# Changing a nanobody against a DUF503 protein

The target is a bacterial DUF503 domain-containing protein.

Target sequence: MPAHCGVMTIELRFPEAQTLKDKRQVLHSLLDRLAARFNLSVAETDGNDLHQRAAIALACVANSPEHCREVLDKALALVESEPRAMVLSVEKEVG

Starting nanobody, numbered sequentially along the chain: QVKLQQSGGGLVQPGGSLRLSCAASESTFSIYPAGWYRQAPGNQRELVATISVTDSTNYADSVKGRFTISRDNAKNTVYLQMNNLEPGDTAVYYCNLVLRLRPGDYEDYWGQGTQVTVSS

The predicted pose of the binder on its target:
Amino acid sequence: MPAHCGVMTIELRFPEAQTLKDKRQVLHSLLDRLAARFNLSVAETDGNDLHQRAAIALACVANSPEHCREVLDKALALVESEPRAMVLSVEKEVG
Amino acid sequence: QVKLQQSGGGLVQPGGSLRLSCAASESTFSIYPAGWYRQAPGNQRELVATISVTDSTNYADSVKGRFTISRDNAKNTVYLQMNNLEPGDTAVYYCNLVLRLRPGDYEDYWGQGTQVTVSS
Repeated sequence: MPAHCGVMTIELRFPEAQTLKDKRQVLHSLLDRLAARFNLSVAETDGNDLHQRAAIALACVANSPEHCREVLDKALALVESEPRAMVLSVEKEVG
Repeated sequence: QVKLQQSGGGLVQPGGSLRLSCAASESTFSIYPAGWYRQAPGNQRELVATISVTDSTNYADSVKGRFTISRDNAKNTVYLQMNNLEPGDTAVYYCNLVLRLRPGDYEDYWGQGTQVTVSS
């Protein structure tokens, strides 16, 4: 009851990546910035072998669902500020 | 199948403006991620601008402040407003729309290309 969990899945394209190494430089930089800026668990969840695609998941725990949404919304804004990545879809669940 | 129809290119003098359009012929989606790319002779296709599913936009450094990507979801159309055009902007411009078939399953659609020529 006092703890709430928020999970967000973001699917990304890296339009200028020509190799897996190109994508991973951008993706790992993004994951590092998310982890450094926010109190979140972050992981790549799909697309590991695709040079222009990835899925990431972000999870937070907070004492209100509003706080979970707030953190996830700010994390999404950080992802959207990355010019080398394009957000294809966002799914968010807070409970 | 979604078909993309491009329009709006042509010949313009340096400093001029053009507006490119990319319309989907039919759509099962009202919002999809989109981008504009360009390819000059002898060069690789390069990214110009993107607009995400959340309307966040990004631009190549070479066009920032001069080009604007936008979207009219009611018309299933993506635009590229190109201002203060330079000879280096001469290229065939292609639009790209990304259709989500299901979570994790996406299909790219490409326009036929439109020539933009900037010369005095």

Every structure and binding outcome described here is computed rather than measured.

## Trial 1: Pro103 to Asn

Mutating Pro103 to Asn in the nanobody's CDR3 reduces predicted binding. The proline only grazes the target's Glu11, and the asparagine makes no lasting contact. Although the binder's Val98 settles against target Arg13, its Arg100 loses a salt bridge to Glu91, and its Gly104 loses backbone hydrogen bonds to Glu11 and Arg53. Proline restricts the backbone, so it probably holds these neighbours in position. The starting design remains the current lead.

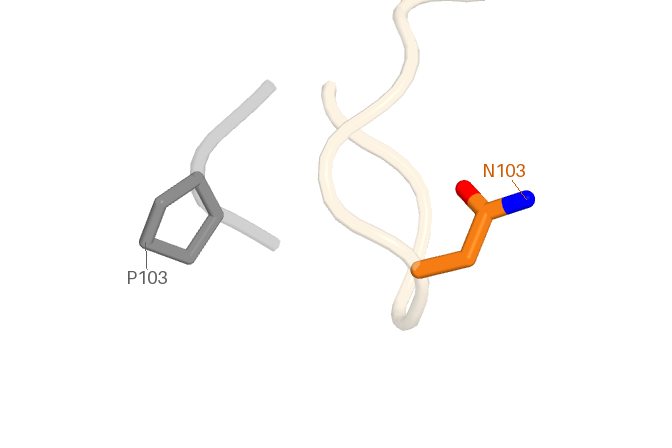
Pro103 to Asn, with the old binder laid onto the new pose; close-ups show old side chains in gray, new ones in orange and target residues in blue, though none is near enough to draw here. Dashes in these pictures mark polar contacts in a single prediction; the text follows the consensus of the predictions, so the two can differ.

## Trial 2: Ser52 to Trp

With Ser52 to Trp in CDR2, the nanobody is expected to be a much weaker binder. The serine lies against target Val87, whereas the tryptophan variant cannot be placed reliably on the target. Next door, the binder's Val53 pairs backbone to backbone with Val87, and such a close approach likely leaves no room for a large ring. Ser52 stays.

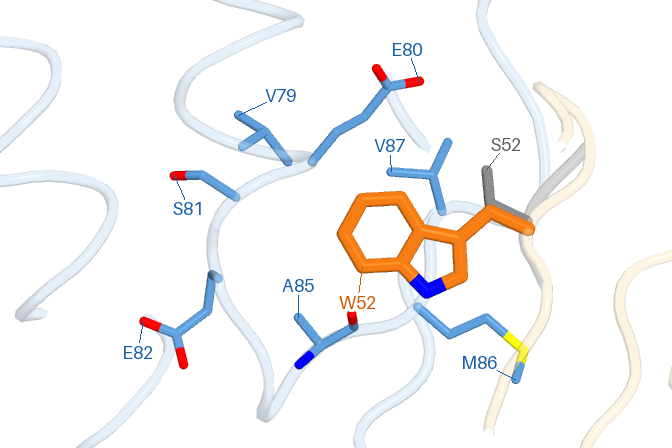
Ser52 to Trp, with target residues Val79 to Glu82 and Ala85 to Val87.

## Trial 3: Val98 to Ile

Changing Val98 to Ile in CDR3 improves predicted binding. Valine hardly reaches the target's Arg13 and Leu88, but isoleucine rests against both and against Met86. Its extra carbon plausibly fills a gap over a surface formed by methionine, leucine and the aliphatic part of arginine. This variant becomes the current lead.

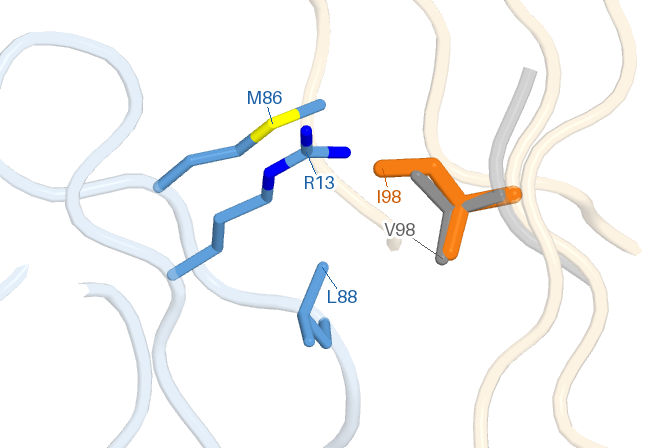
Val98 to Ile, with the target's Arg13, Met86 and Leu88.

## Trial 4: Tyr106 to Lys

Tyr106 to Lys, in CDR3, makes the modelled interaction much weaker. The tyrosine hydrogen-bonds to target Glu11 and Ser89 and lies across Glu11, Arg53 and Leu88. Lysine offers only a salt bridge to Glu11. The binder's Ile98 also leaves Met86, Arg100 leaves Ser89, and Gly104 loses its bond to Glu11. A charge pair seems a poor substitute for a broad ring, and the mutation is dropped.

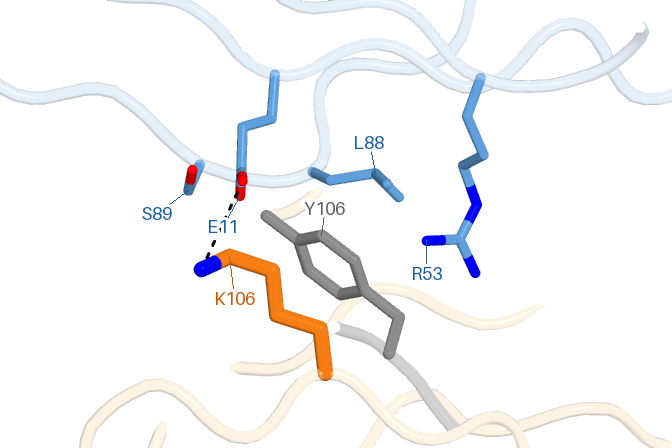
Tyr106 to Lys, with the target's Glu11, Arg53, Leu88 and Ser89.

## Trial 5: Pro33 to Phe, Ile51 to Val and Arg100 to Phe

Pro33 to Phe in CDR1, Ile51 to Val in CDR2 and Arg100 to Phe in CDR3 are together expected to hurt badly. In the current lead, Pro33 touches target Leu88, Ile51 brushes Met86, and Arg100 forms salt bridges with Glu11 and Glu91. The variant has no trustworthy bound arrangement. Crowding at position 33 and lost charge at position 100 are both plausible causes, but this trial cannot separate the mutations. None is kept.

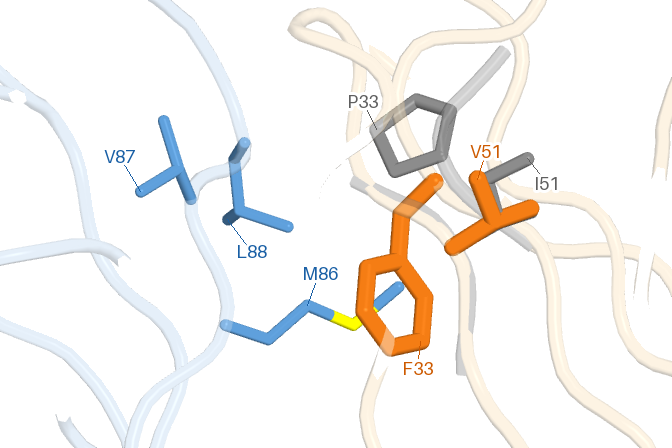
Pro33 to Phe and Ile51 to Val, laid onto the earlier design's pose, with the target's Met86, Val87 and Leu88.

## Trial 6: Tyr106 to Arg

Predicted binding falls sharply when Tyr106 in CDR3 becomes Arg. Like lysine, arginine trades the ring's contacts for a salt bridge to target Glu11. The binder's Arg100 loses Glu11 and Ser89, perhaps through competition between the arginines, and Ile98 loses Met86. New contacts from the binder's Tyr37 to target Pro15 and from its Gln44 to target Gln18 do not compensate. The tyrosine is retained.

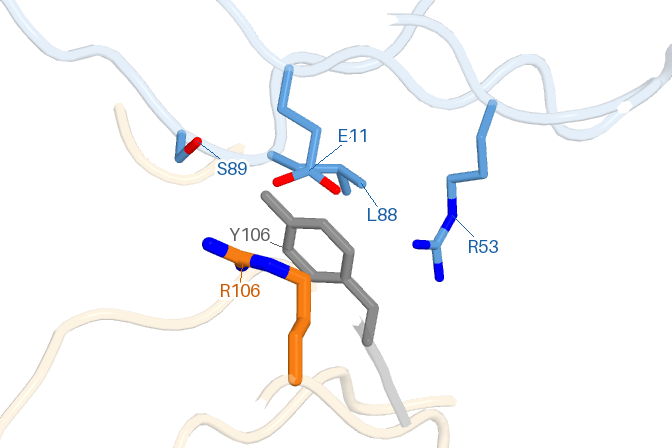
Tyr106 to Arg, with the target's Glu11, Arg53, Leu88 and Ser89.

## Trial 7: Asn58 to Lys

Asn58 to Lys in CDR2 is expected to help. Asparagine simply leans on target Pro83. Lysine keeps that contact and hydrogen-bonds to the backbone of Glu80, Glu82 and Ala85, while the binder's Ser56 gives up its own bond to the Glu80 backbone. A target helix runs into a loop here, and the exposed carbonyl oxygens probably suit a long, positively charged donor. Lys58 joins the current lead.

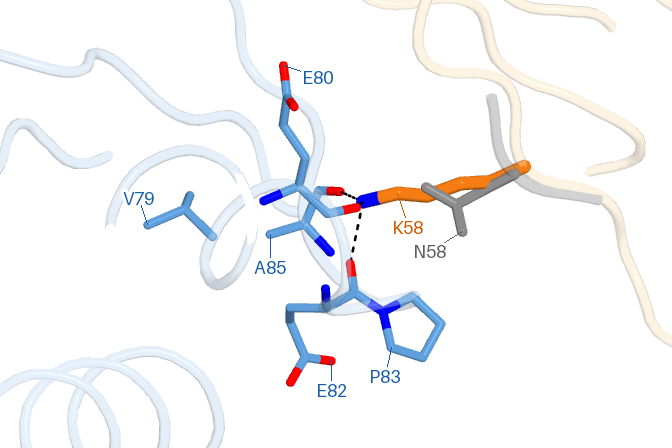
Asn58 to Lys, with the target's Val79, Glu80, Glu82, Pro83 and Ala85.

## Trial 8: Ala34 to Ile

Replacing Ala34 with Ile in CDR1 greatly weakens the modelled interaction. Alanine scarcely meets target Met86, while isoleucine presses against Met86 and Arg13, and the binder's Tyr106 gains a backbone hydrogen bond with target Arg53. However, the binder's Ile98 loses Met86, and its Val53 and Arg100 both lose Ser89. The added bulk may intrude on space that Ile98 already fills, so new contacts come at the expense of existing ones. Ala34 stays.

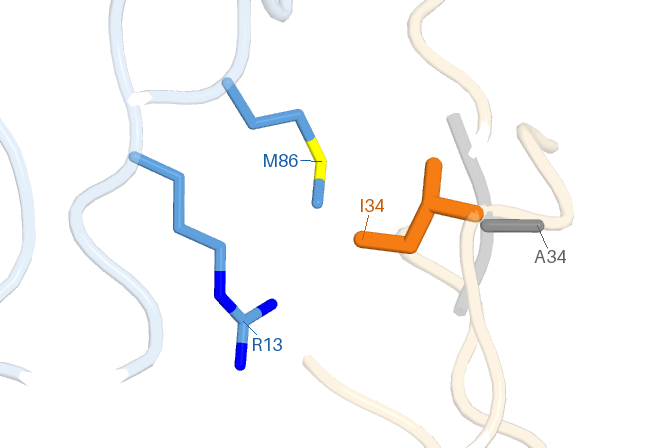
Ala34 to Ile, with the target's Arg13 and Met86.

## Trial 9: Ser52 to Ala

Ser52 to Ala in CDR2 leaves predicted binding essentially unchanged. Alanine sits against target Val87 just as serine does. Alongside the tryptophan result, this suggests that small size matters here and the hydroxyl is dispensable. The current lead keeps serine.

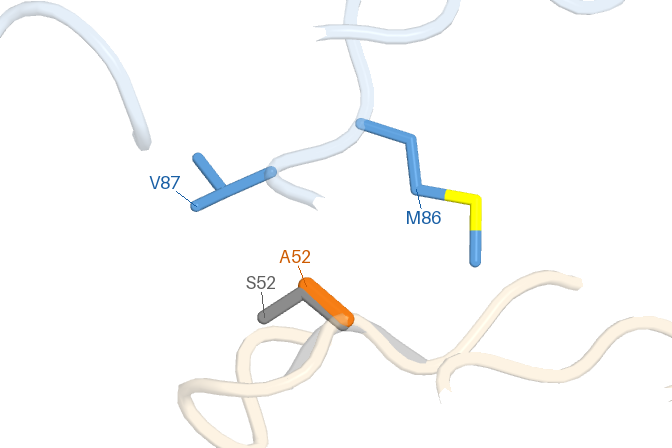
Ser52 to Ala, with the target's Met86 and Val87.

## Trial 10: Ser56 to Trp

The modelled interaction is about the same after mutating Ser56 to Trp in CDR2. Serine touches target Glu80. Tryptophan touches Glu80 and Ser81 and hydrogen-bonds to the Glu80 backbone, and the binder's Ser52 gains a bond to Glu80 too. The position evidently has room, but the contacts do not explain why these additions bring no benefit. The mutation is not adopted.

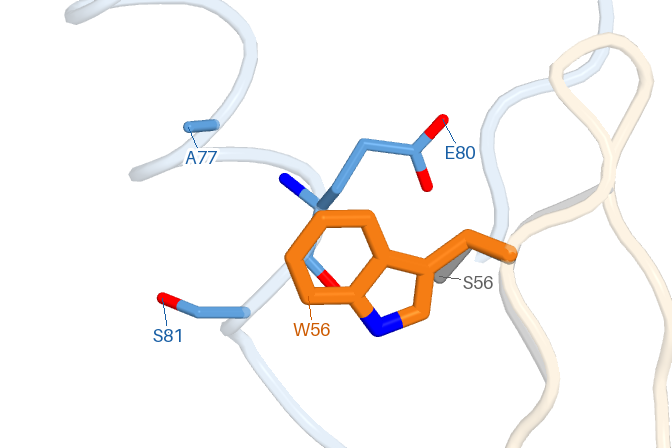
Ser56 to Trp, with the target's Ala77, Glu80 and Ser81.

## Trial 11: Tyr106 to Phe

Tyr106 to Phe in CDR3 is expected to make little difference. Phenylalanine gives up the hydrogen bonds to target Glu11 and Ser89 but still covers Glu11, Arg53 and Leu88. Since lysine and arginine both fare poorly here, the aromatic ring appears to be the important part. The current lead keeps tyrosine.

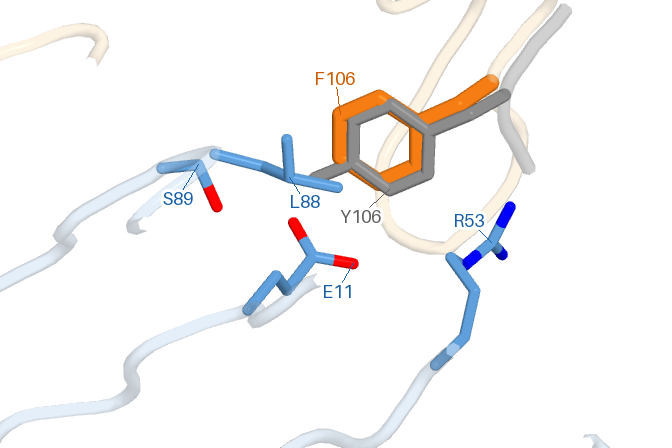
Tyr106 to Phe, with the target's Glu11, Arg53, Leu88 and Ser89.

## Trial 12: Ser56 to Val, Leu99 to Val and Asp105 to Val

Combining Ser56 to Val in CDR2 with Leu99 to Val and Asp105 to Val in CDR3 gives what is expected to be a stronger binder. Val56 touches target Glu80, as serine does. Position 99 has no persistent target contact before or after, and position 105 loses a faint one with Arg53. The binder's Asn96 also loses its hydrogen bond to target Arg13.

These contacts do not account for the gain. Valine's branched side chain might steady the loops, but no single mutation can be credited. All three enter the current lead.

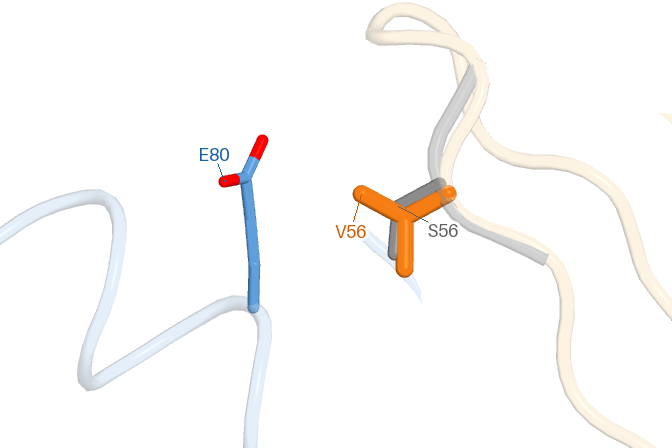
Ser56 to Val, with the target's Glu80.

## Trial 13: Ser52 to Lys

Mutating Ser52 to Lys in CDR2 greatly reduces predicted binding. Where serine fits against target Val87, lysine yields no dependable model of the complex, even with the target's acidic Glu80 nearby. With alanine tolerated and both tryptophan and lysine not, limited space is the simplest reading. Serine remains.

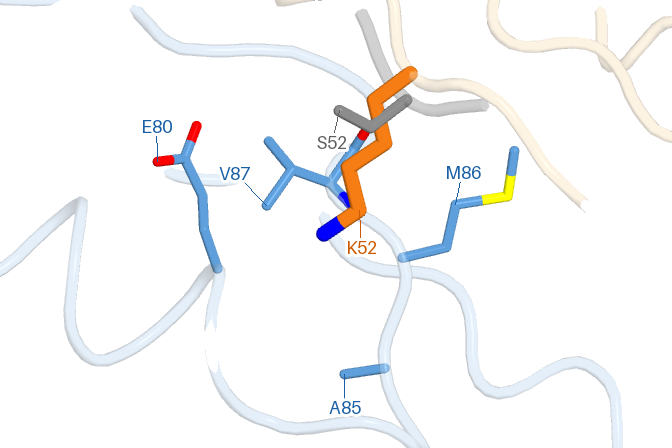
Ser52 to Lys, laid onto the earlier design's pose, with the target's Glu80, Ala85, Met86 and Val87.

## Trial 14: Gly104 to Leu

Gly104 to Leu in CDR3 is expected to hurt considerably. Leucine keeps glycine's backbone hydrogen bond to target Glu11 and adds contacts with Glu11, Asp46, Ala54 and Ala55. Meanwhile, the binder's Tyr106 no longer lies against Glu11 or bonds to Ser89, and its Val53 loses Ser89. The new side chain may displace the loop, or the turn may need backbone angles that favor glycine. Gly104 is kept.

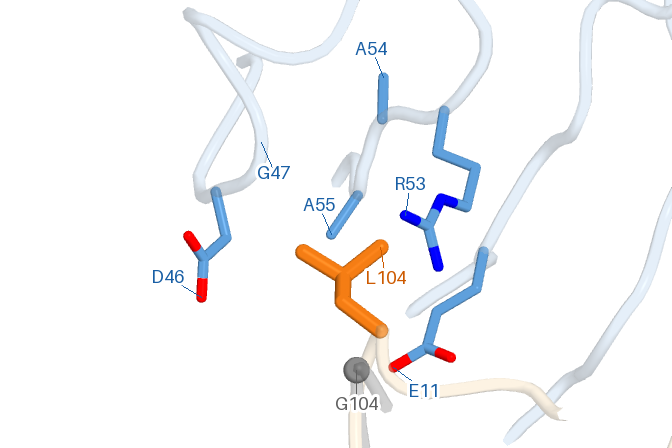
Gly104 to Leu, with the target's Glu11, Asp46, Gly47, Arg53, Ala54 and Ala55.

## Trial 15: Tyr106 to Phe

Tyr106 to Phe, now made in the CDR3 that carries the new valines, again leaves predicted binding about level. The hydrogen bonds to target Glu11 and Ser89 disappear, while the ring stays against Glu11, Arg53 and Leu88. The repeat supports the inference that the hydroxyl adds little. The current lead is unaltered.

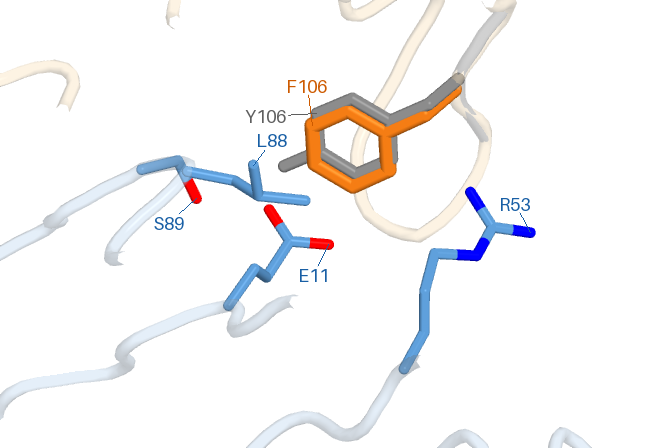
Tyr106 to Phe in the valine-bearing design, with the target's Glu11, Arg53, Leu88 and Ser89.

## Trial 16: Asn96 to Gly

With Asn96 to Gly at the base of CDR3, the modelled interaction gets far weaker. In the current lead, asparagine only skims target Arg13. Glycine has no stable contact, and the binder's Val53 loses target Ser89. Such small changes hardly explain so large a drop, though glycine may loosen the strand that supports the loop. Asn96 stays.

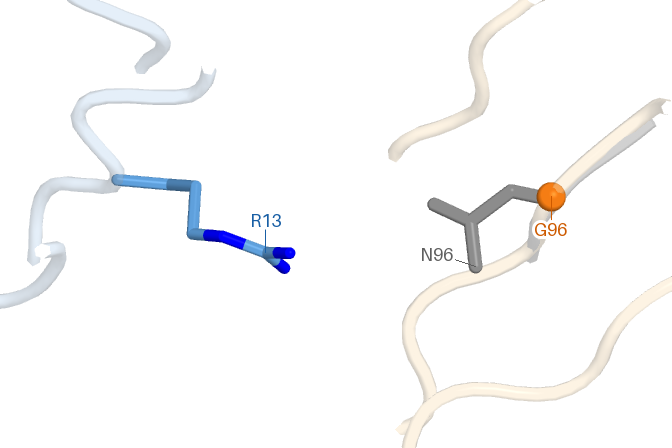
Asn96 to Gly, with the target's Arg13.

## Trial 17: Lys58 to Asn

Reverting Lys58 to Asn in CDR2 leaves predicted binding roughly unchanged. The hydrogen bonds to the backbone of target Glu80, Glu82 and Ala85 vanish, and the Pro83 contact remains. This tempers trial 7: lysine's advantage may depend on the surrounding sequence, which now includes Val56, or be less robust than it first appeared. The current lead retains lysine.

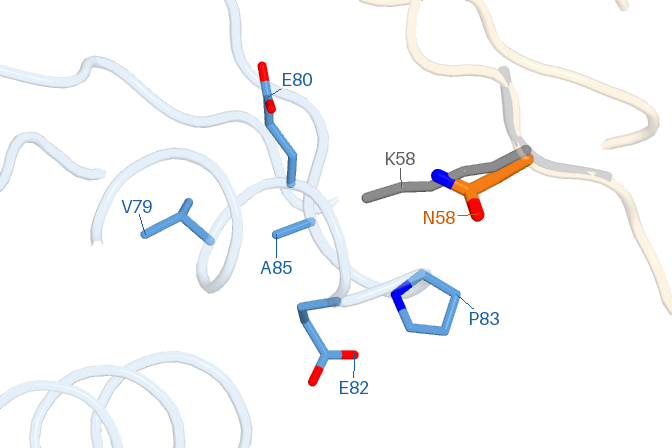
Lys58 to Asn, with the target's Val79, Glu80, Glu82, Pro83 and Ala85.

## Trial 18: Thr50 to Phe

Thr50 to Phe in CDR2 is expected to produce a weaker binder. Both side chains touch target Met86, but with phenylalanine the binder's framework Leu47 loses target Glu16 and its Tyr106 loses target Arg53. Although an aromatic ring often suits methionine, this one probably nudges the partners out of alignment. The mutation is discarded.

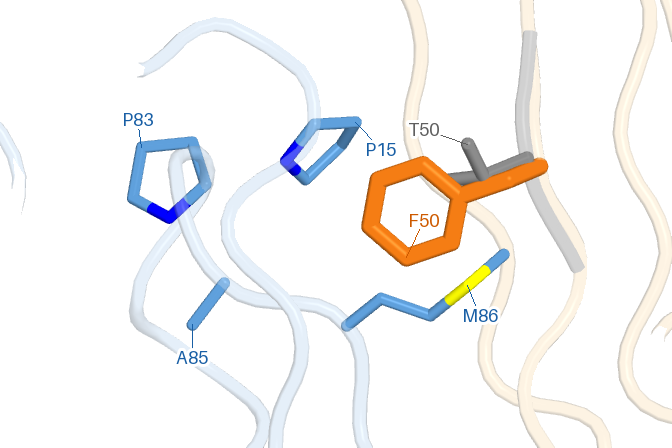
Thr50 to Phe, with the target's Pro15, Pro83, Ala85 and Met86.

## Trial 19: Arg100 to Thr

Changing Arg100 to Thr in CDR3 cuts predicted binding severely. Arginine forms salt bridges with target Glu11 and Glu91 and rests on Ser89, whereas the short, neutral threonine holds on to none of them. The binder's Ile98 also loses Met86, and its Gly104 loses the bond to Glu11. Arginine's reach and charge appear to anchor the loop, which fits the outcome of trial 5 as well. Arg100 is retained.

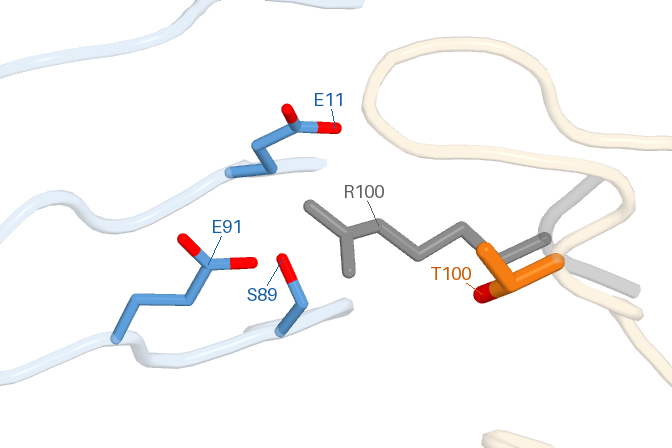
Arg100 to Thr, with the target's Glu11, Ser89 and Glu91.

## What the target wants from a binder

The best design overall comes from trial 12 and carries Ser56 to Val, Asn58 to Lys, Val98 to Ile, Leu99 to Val and Asp105 to Val. Its interface is modelled with confidence, and it is expected to be a much stronger binder than the starting nanobody.

Final sequence: QVKLQQSGGGLVQPGGSLRLSCAASESTFSIYPAGWYRQAPGNQRELVATISVTDVTKYADSVKGRFTISRDNAKNTVYLQMNNLEPGDTAVYYCNLIVRLRPGVYEDYWGQGTQVTVSS

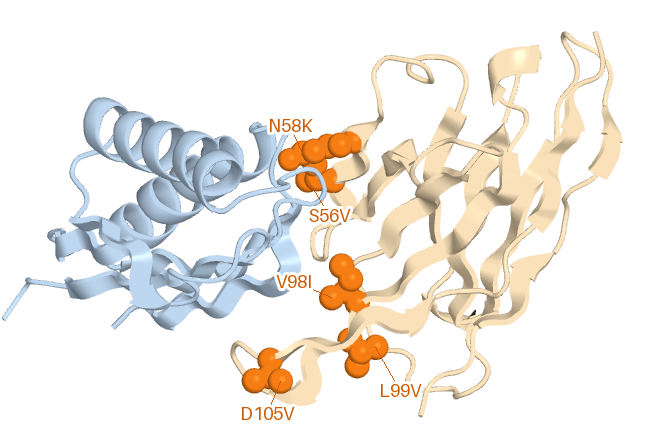
The final complex, with the target in pale blue, the binder in pale orange and the side chains that differ from the start as orange spheres.

The predictions favor a close fit along the target strand from Met86 to Glu91 and the neighbouring Glu11 and Arg13. In CDR2, Val53 pairs with the backbone of target Val87, and position 52 needs a small residue such as serine or alanine. In CDR3, they favor isoleucine at 98 over target Met86 and Leu88, arginine at 100 between the target's glutamates, and an aromatic ring at 106, with or without a hydroxyl. The binder's Asp108 pairs with target Arg13 and its Thr54 bonds to target Glu80, though neither is tested.

Lysine at binder position 58 suits the target backbone around Glu80 to Ala85, but its predicted benefit is inconsistent. Position 56 accepts varied sizes, and the valines at 56, 99 and 105 are supported only as a set.

The predictions argue against added bulk at binder positions 34, 50, 52 and 104, against lysine or arginine in place of the ring at 106, and against giving up Arg100. They also favor keeping Asn96 and Pro103, which may shape CDR3 despite having little target contact.